Researcher: The target is an oxidized purine nucleoside triphosphate hydrolase from Agaricomycetes, or possibly one domain of it: MDWLPFQKAKLYTNAFIRRDGRLLLGYKKRGLGKDMYNGFGGKVDPGETPAEAAVRELQEEAGITAKLKHRATLLFMSPEIPEAAHIEIYYAEDYEGNVTESEEMRPEWFAIPDSEERHKEVIQTPKQVDPTTGLRFIPYDQMWEDDKLWLPAFLSGHDFVGRADFDSQGHMQKWWFALTS

The starting design is a 65-residue minibinder: MIIINKEEAEKSLKDPKYRKYMENVGEALARKTGKDVYFLAVDDDMEPTALYKLENGKIKLLKRY

Predicted starting complex, target first:
């Protein structure tokens, strides 16, 4: 498959919240990525900055607020989307409020592997449970296929830019990513 | 450093269209960071297979693993 052409991109956000060695993800109930886990986010509205949209979407989808830091940019390409998705990715290590289920997302906490070796094991063998917390590790088998390429480095403190092109069945066909810090 | 799979790295070496796309990605990164740009080709297990450097707008092979 060749790199997908695009003329225009639409702005989206995705926010990841970490607390006490755990990652907050949302089970998506509807829309693109339904029945998969993701960070919290959505389209940037007219008149909004991506930072403003990220805060708004986090409140709408998980009921919390946080001081979000921009950490990454991802170009997401799929024939299922009429325009390229230009995704600005945010991160926070604390939040305020009570995590609350919304109509779009069911938030859940996942254990973060504490080493590169453990992270590789979790990616290769899904559905493992962290015995110290009783939580499932990050559910890469229920996430977009590109996440396993960058999320470990991202959670280790690296910023990135990247691109992932998908087919109509949701399988990743081509990708690159670059650590920027 | 730009990470890309082994197959796309090899395709970029053989096909001028794909090579130019990746060179453009590398040039954009070099301008954003002000640093030398390298490409690391990896296999399906994310193990390195080849290292390239962007020099004068061209991808040059440095090493195979």
């Amino acid at each position: 498959m060749d790199w997908l052409p695009f003329q225009k991109a639409k702005l989206y956000t995705n926010a990841f919240i970490r607390r006490d060695g755990r990652l907050l993800l949302g089970y998506k109930k509807r829309g693109l990525g339904k029945d998969m886990y993701n960070g919290f986010g959505g389209k940037v509205d007219p008149g909004e900055t991506p930072a403003e949209a990220a805060v708004r979407e986090l409140q709408e989808e998980a009921g919390i607020t946080a001081k979000l830091k921009h950490r990454a940019t991802l170009l997401f390409m799929s024939p299922e989307i009429p325009e390229a998705a230009h995704i600005e990715i945010y991160y926070a290590e604390d939040y305020e409020g009570n995590v609350t289920e919304s109509e779009e997302m069911r938030p859940e906490w996942f254990a973060i592997p504490d080493s590169e070796e453990r992270h590789k094991e979790v990616i290769q063998t899904p559905k493992q449970v962290d015995p110290t917390t009783g939580l499932r590790f990050i559910p890469y088998d229920q996430m977009w296929e590109d996440d396993k390429l960058w999320l470990p480095a991202f959670l280790s403190g690296h910023d990135f830019v990247g691109r992932a092109d998908f087919d109509s069945q949701g399988h990743m066909q081509k990708w690159w990513f670059a650590l920027t810090s | 450093m730009i990470i890309i799979n082994k197959e796309e790295a090899e395709k970029s070496l053989k096909d001028p269209k794909y090579r130019k796309y990746m060179e453009n990605v590398g040039e954009a990164l070099a301008r954003k960071t002000g640093k030398d740009v390298y490409f690391l080709a990896v296999d399906d297990d994310m193990e390195p297979t080849a290292l390239y450097k962007l020099e004068n707008g061209k991808i040059k092979l440095l090493k195979r693993y």

How does it sit?

Modeller: All the structures and binding effects here are predictions, and they may be mistaken. Residues numbered above 65 are the target's, and lower ones are the binder's unless I say otherwise.

The binder's first strand lies along the target strand containing Trp175 and Trp176, with a backbone hydrogen bond between Ile3 and Phe177. Glu8, in the first helix, forms a salt bridge with Lys174. From the second helix, Tyr18 and Tyr21 touch target Trp3, while Met22 and Val25 rest against Trp176. Each trial is compared with the parent, the best design so far.

Researcher: What do Asn5Gln and Lys6Asn do?

Modeller: Asn5, in the first strand, touches Trp175, and Lys6, in the following loop, has no stable contact. Predicted affinity is higher, so this becomes the parent. The strand slides: Gln5 takes over the backbone bond to Phe177, Ile3 pairs with Leu179, and Asn6 meets Trp176. This new register, or alignment of the strands, may explain the gain, but neither substitution can be credited alone.

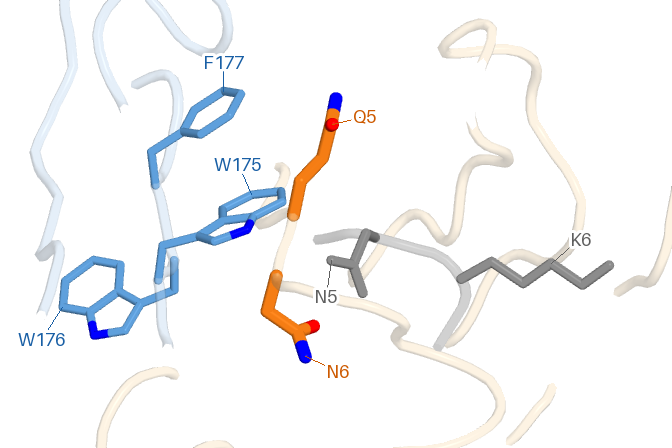
Asn5Gln and Lys6Asn with the poses overlaid, showing old side chains in gray, new ones in orange, and target Trp175, Trp176 and Phe177 in blue. Here and below, any dashes link polar atoms that lie close in one sampled model; the text counts only contacts that most of the models share.

Researcher: What about Met46Phe with Leu51Phe?

Modeller: Met46, in a loop, grazes Lys120, while Leu51, in the third strand, has no lasting contact. The variant is predicted to bind worse. Phe46 reaches Lys148 and Leu149, and Phe51 finds no partner. Ile3 loses its backbone bond to Leu179, which may outweigh the added packing.

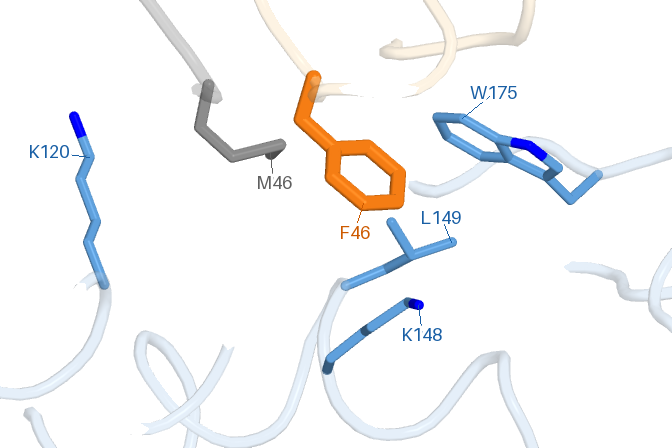
Met46Phe with target Lys120, Lys148, Leu149 and Trp175.

Researcher: And Ile4Val with Asn6Gln?

Modeller: Ile4 lies against Ala178, and Asn6 against Trp176. Predicted binding is greatly reduced. Val4 only brushes Trp175 and Trp176, Gln6 makes no stable contact, and the binder shifts, breaking the bond between Gln5 and Phe177. Even these conservative substitutions seem enough to upset the register.

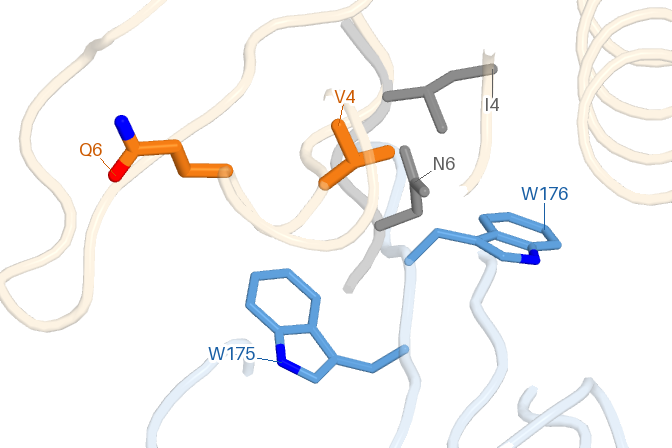
Ile4Val and Asn6Gln, poses overlaid, beside target Trp175 and Trp176.

Researcher: How do Ile2Val and Asp44Glu fare?

Modeller: Ile2, early in the first strand, touches Thr180, and the loop residue Asp44 has no steady partner. Predicted affinity is much higher, and both substitutions join the parent. Val2 only skims Phe177 through Leu179, and Glu44 stays unengaged, but the strand moves again. Ile4 now bonds to the Phe177 backbone and rests on Trp175, while Ile3 covers Trp176. Placing two greasy side chains against the tryptophans probably helps, though which substitution drives the move is unclear.

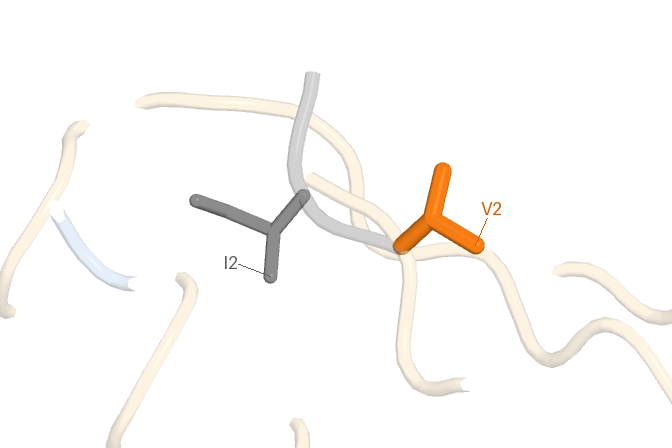
Ile2Val, with the old binder laid onto the new pose.

Researcher: What happens with Gln5Ile and Met46Gly?

Modeller: In this parent, Gln5 touches Trp176 and Met46 touches Trp175. Predicted binding is essentially unchanged, so the parent stays. Ile5 makes only glancing contact and Gly46 nothing steady, while Ser12 settles against Lys174. Both old contacts appear dispensable.

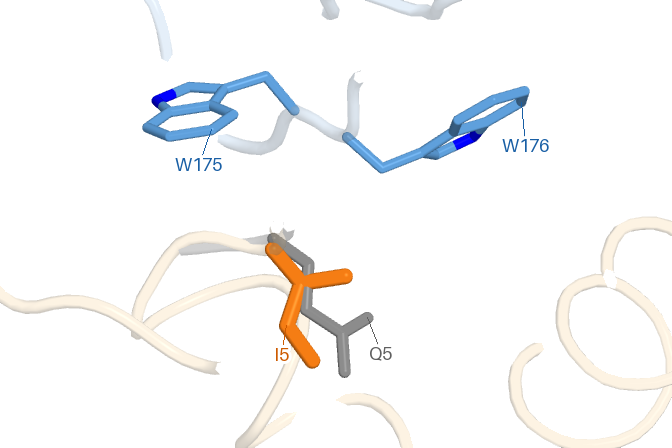
Gln5Ile beside target Trp175 and Trp176.

Researcher: And Val2Ile with Gln5Met?

Modeller: Val2 sits lightly against Phe177 through Leu179, and Gln5 against Trp176. By the score, the variant is level with the parent, which is kept. Both new residues make the same contacts as the old. Valine at position 2 therefore seems unnecessary for this pose, at least alongside Met5.

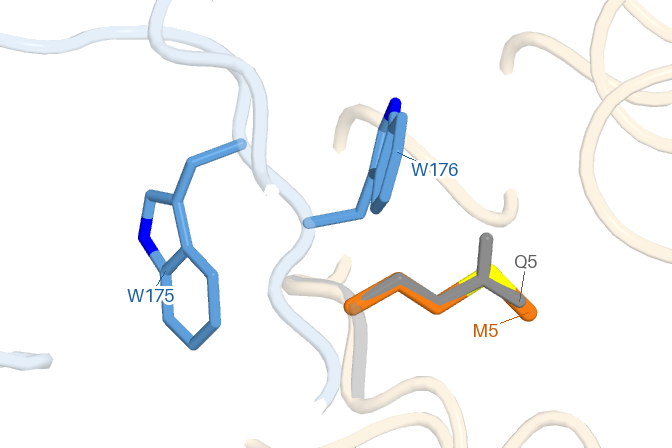
Gln5Met beside target Trp175 and Trp176.

Researcher: What comes of Asn6Trp and Met46Ile?

Modeller: Asn6 hydrogen-bonds to the backbone of Gln173 and Trp175, pairs its own backbone with Trp175, and nestles against Lys174. Met46 touches Trp175. This design is predicted to bind far worse. Trp6 leans on Trp176 without those bonds, Ile46 moves to Leu149, and Gln5 replaces Ile4 opposite Phe177. Since glycine was tolerated at position 46, the likelier cause is losing asparagine's small amide, which suits exposed backbone.

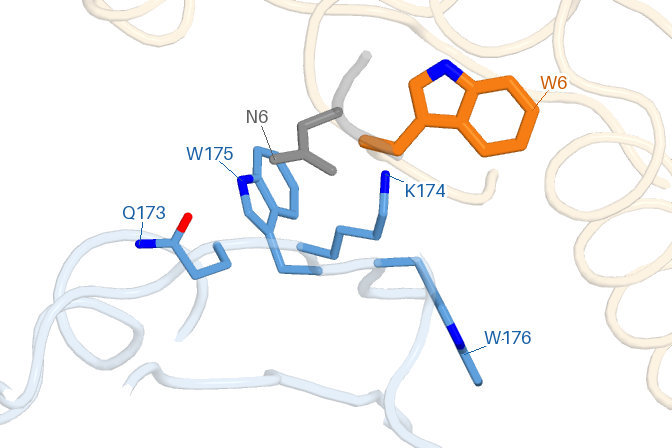
Asn6Trp with target Gln173 through Trp176.

Researcher: What about Gln5Arg with Asn6Lys?

Modeller: Gln5 rests on Trp176, and Asn6 holds the backbone of Gln173 and Trp175. Predicted affinity is much lower. Arg5 reaches the Gln173 backbone and touches Trp175, but Lys6 has no stable partner, and the strand returns to its starting register. Lysine probably cannot reproduce the amide's bonds, and positive charge near Lys174 may add a penalty.

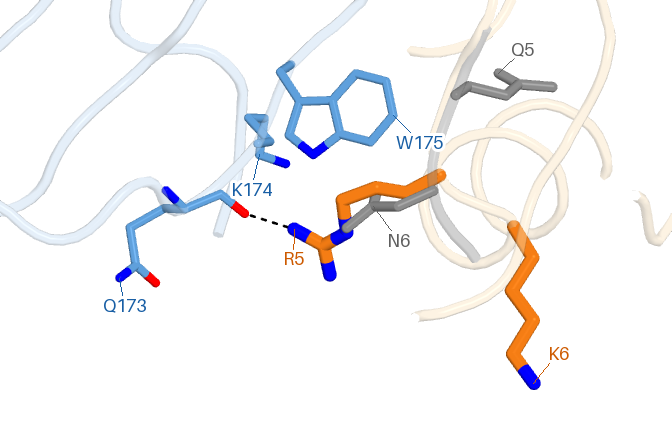
Gln5Arg and Asn6Lys, poses overlaid, with target Gln173, Lys174 and Trp175.

Researcher: And Gln5Ser with Asn6Lys?

Modeller: The same Trp176 packing and backbone bonds are involved. The variant is far inferior by the score. Ser5 touches Trp175, Lys6 is unengaged, and the starting register returns. A similar result with either a small or a large neighbor points to Asn6Lys as the problem.

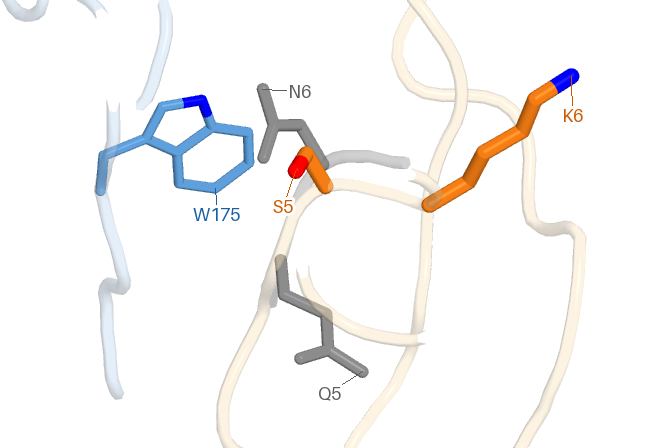
Gln5Ser and Asn6Lys, poses overlaid, beside target Trp175.

Researcher: How about Asn6Thr and Met46Gln?

Modeller: Asn6 bonds to Gln173 and Trp175, and Met46 lies against the latter. Predicted binding is sharply reduced. Thr6 keeps a hydrogen bond to the Trp175 backbone but misses Gln173, Gln46 turns to Leu149, and Ile4 loses its pairing with Phe177. Being small and polar is apparently insufficient at position 6, where the amide's reach may matter.

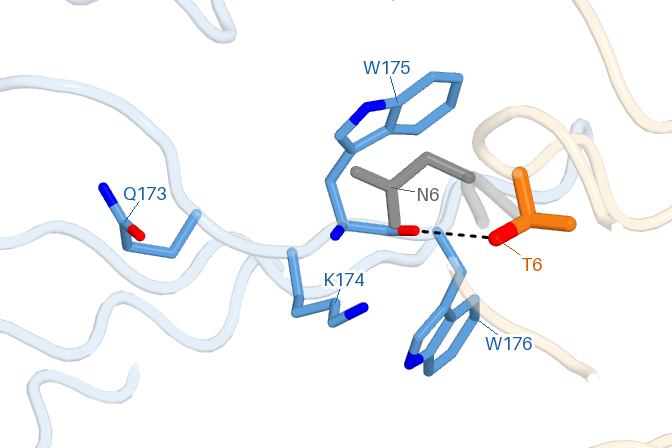
Asn6Thr with target Gln173 through Trp176.

Researcher: What do Glu8Trp and Met22Trp do?

Modeller: Glu8 lies against Gln173 and Lys174, and Met22 against Trp176. The pair is predicted to bind much worse. The binder cannot be placed reliably, so no new contacts explain the result. The bulky rings might crowd the interface, but that is a guess.

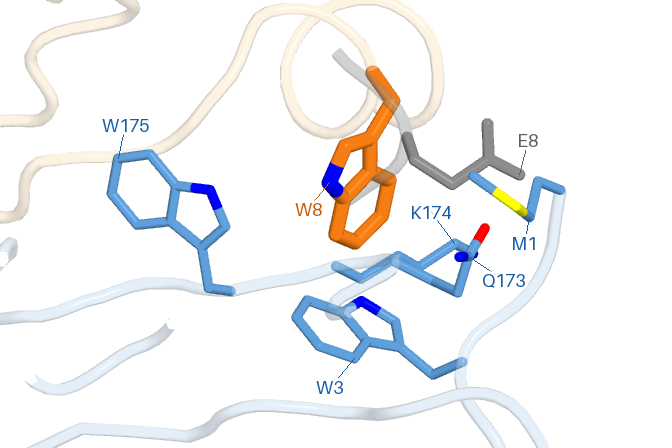
Glu8Trp with target Met1, Trp3, Gln173, Lys174 and Trp175.

Researcher: And Tyr18Lys with Val42Ala?

Modeller: Tyr18 touches Lys174, and Val42, in the second strand, touches Trp175. Predicted affinity is about the same, leaving the parent in place. Lys18 forms a salt bridge with target Asp2, while Ala42 loses contact. The new charge pair may offset the lost packing, or neither may matter much.

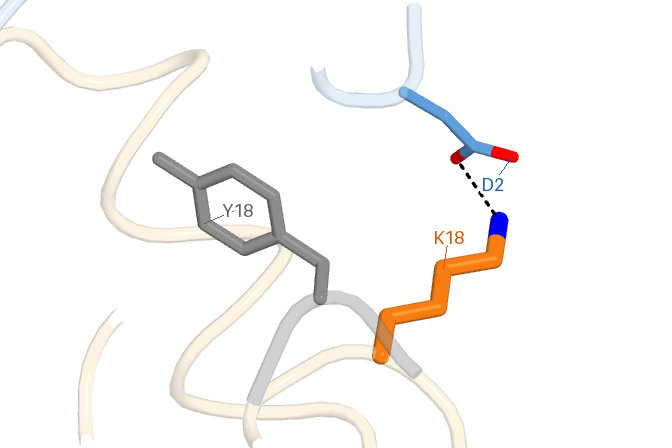
Tyr18Lys, poses overlaid, beside target Asp2.

Researcher: What happens with Tyr18Trp and Val25Asn?

Modeller: Tyr18 meets Lys174, and Val25 touches target Trp3 and Trp176. Predicted binding is roughly unchanged, and neither substitution is kept. Trp18 spreads across Arg163, Lys174 and Trp176, while Asn25 retains only target Trp3. The larger ring could be compensating for a polar residue on an aromatic patch, but this trial cannot separate the effects.

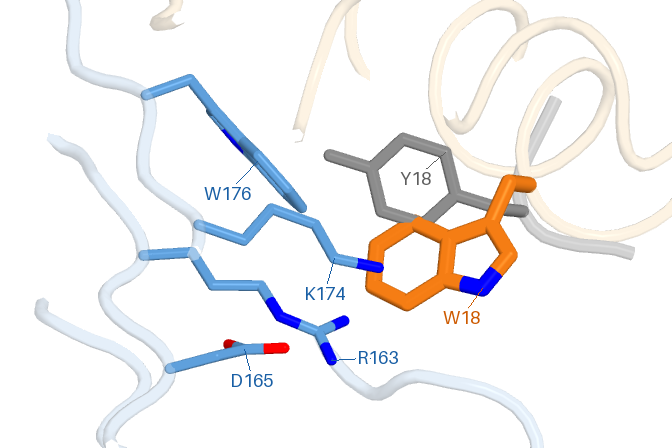
Tyr18Trp with target Arg163, Asp165, Lys174 and Trp176.

Researcher: How do Tyr21Arg and Val25Ser fare?

Modeller: Tyr21 fits against target Trp3, Pro5 and Arg163, with Val25 a helical turn away on target Trp3 and Trp176. Predicted affinity is far lower. Neither new side chain holds a contact, and the strand slips to its starting register. The helix probably needs nonpolar surface here, and arginine may also be repelled by Arg163.

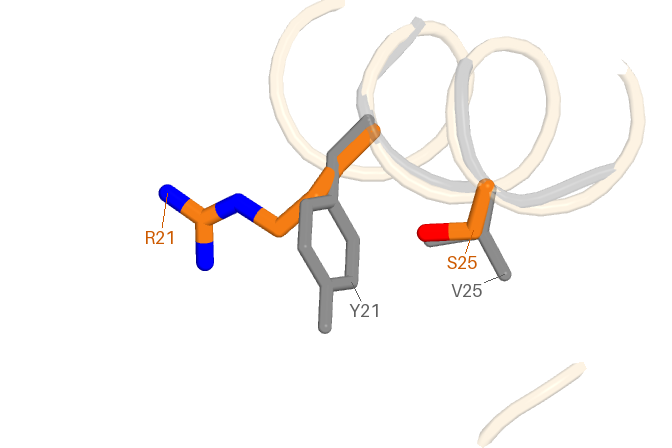
Tyr21Arg and Val25Ser, with the old binder laid onto the new pose.

Researcher: What about Ala9Val with Tyr21Phe?

Modeller: Ala9, in the first helix, touches Lys174, and Tyr21 touches target Trp3, Pro5 and Arg163. This variant is inferior by the score. Val9 adds contact with Trp175, Phe21 exchanges target Trp3 for Trp176, and Glu8 comes away from Gln173 and Lys174. Either the missing hydroxyl or the extra bulk beside Glu8 could be responsible.

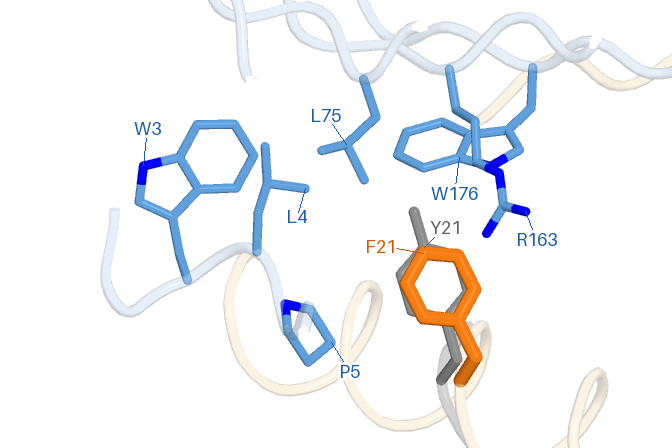
Tyr21Phe among target Trp3, Pro5, Leu75, Arg163 and Trp176.

Researcher: And Gln5Ile with Met22Leu?

Modeller: Both original residues rest on Trp176. The design is predicted to bind about as well as the parent, which stays. Ile5 grazes Trp175 and Trp176, Leu22 meets target Trp3, and Tyr21 gains a hydrogen bond to Trp176 while leaving target Pro5. A similarly sized hydrophobic residue seems acceptable at position 22.

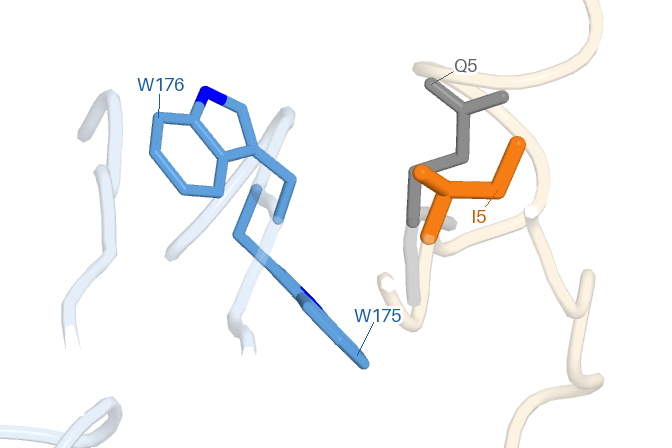
Gln5Ile next to target Trp175 and Trp176.

Researcher: What comes of Glu8Arg and Tyr21Ser?

Modeller: Glu8 contacts Gln173 and Lys174, while Tyr21 contacts target Trp3, Pro5 and Arg163. Predicted binding is greatly reduced. The binder shifts, and neither replacement finds a stable partner. Losing the ring is a plausible cause, consistent with the milder loss in the Phe21 variant, though reversing the charge near Lys174 could contribute.

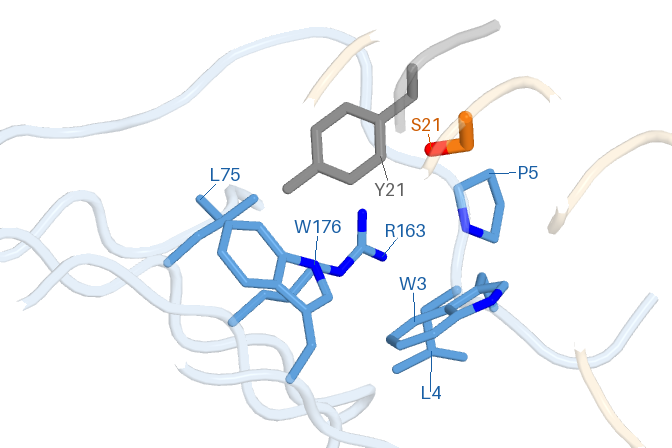
Tyr21Ser among target Trp3, Pro5, Leu75, Arg163 and Trp176.

Researcher: How about Ile3Val and Tyr18Asp?

Modeller: Ile3 covers Trp176, and Tyr18 touches Lys174. Predicted affinity is about the same, so the parent is kept. Val3 preserves the Trp176 contact. Asp18 forms a salt bridge with Lys174 and a hydrogen bond to the backbone of target Trp3, but it also approaches the negative charge of target Asp2. These effects may cancel.

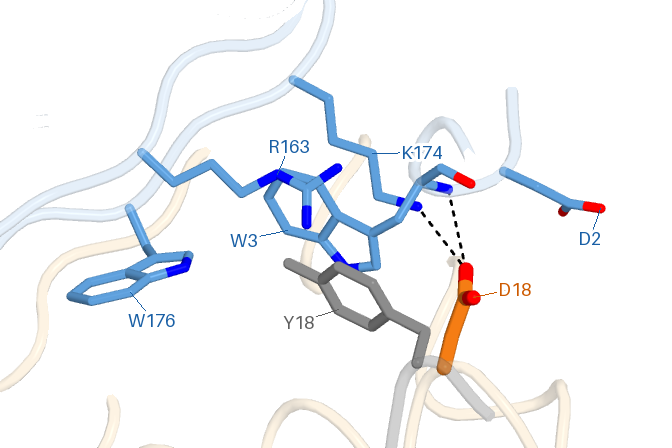
Tyr18Asp with target Asp2, Trp3, Arg163, Lys174 and Trp176.

Researcher: Which design is best overall?

Modeller: The one carrying Ile2Val, Asn5Gln, Lys6Asn and Asp44Glu. It is predicted to bind far better than the starting design, and its interface is modelled with confidence.

Its sequence is: MVIIQNEEAEKSLKDPKYRKYMENVGEALARKTGKDVYFLAVDEDMEPTALYKLENGKIKLLKRY

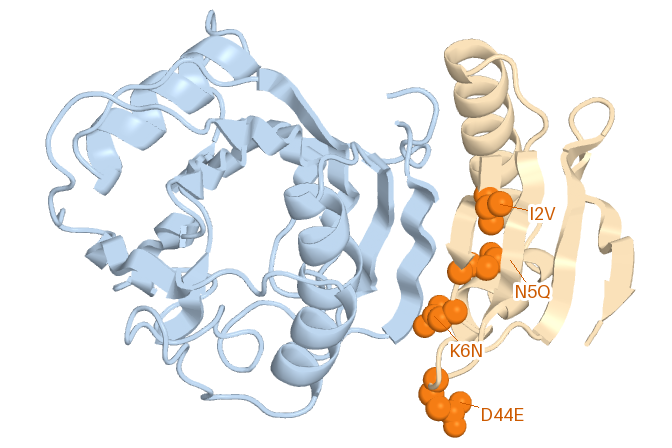
The final complex, with the target pale blue, the binder pale orange, and side chains that differ from the start as orange spheres.

Researcher: So what does this target want from a binder?

Modeller: The predictions favor a strand paired in a particular register, with Ile4 bonded to the Phe177 backbone and branched hydrophobic side chains at positions 3 and 4 against Trp176 and Trp175. They favor asparagine at position 6, bonding to the backbone of Gln173 and Trp175. On the second helix, they favor tyrosine at 21 against target Trp3, Pro5 and Arg163, with a medium-sized hydrophobic residue at 22. Val25 extends that packing, Leu29 meets Val161, and Glu8, Ala9 and Ser12 gather around Lys174.

Positions 2, 5, 18, 42 and 46 accept some variety, and added contacts there need not improve predicted binding. The predictions argue against replacing Asn6, removing the ring at 21, or putting tryptophans at both 8 and 22. Because the substitutions came in pairs, these individual preferences are inferences, but every variant that breaks the pairing of Ile4 with Phe177 is predicted to bind far worse.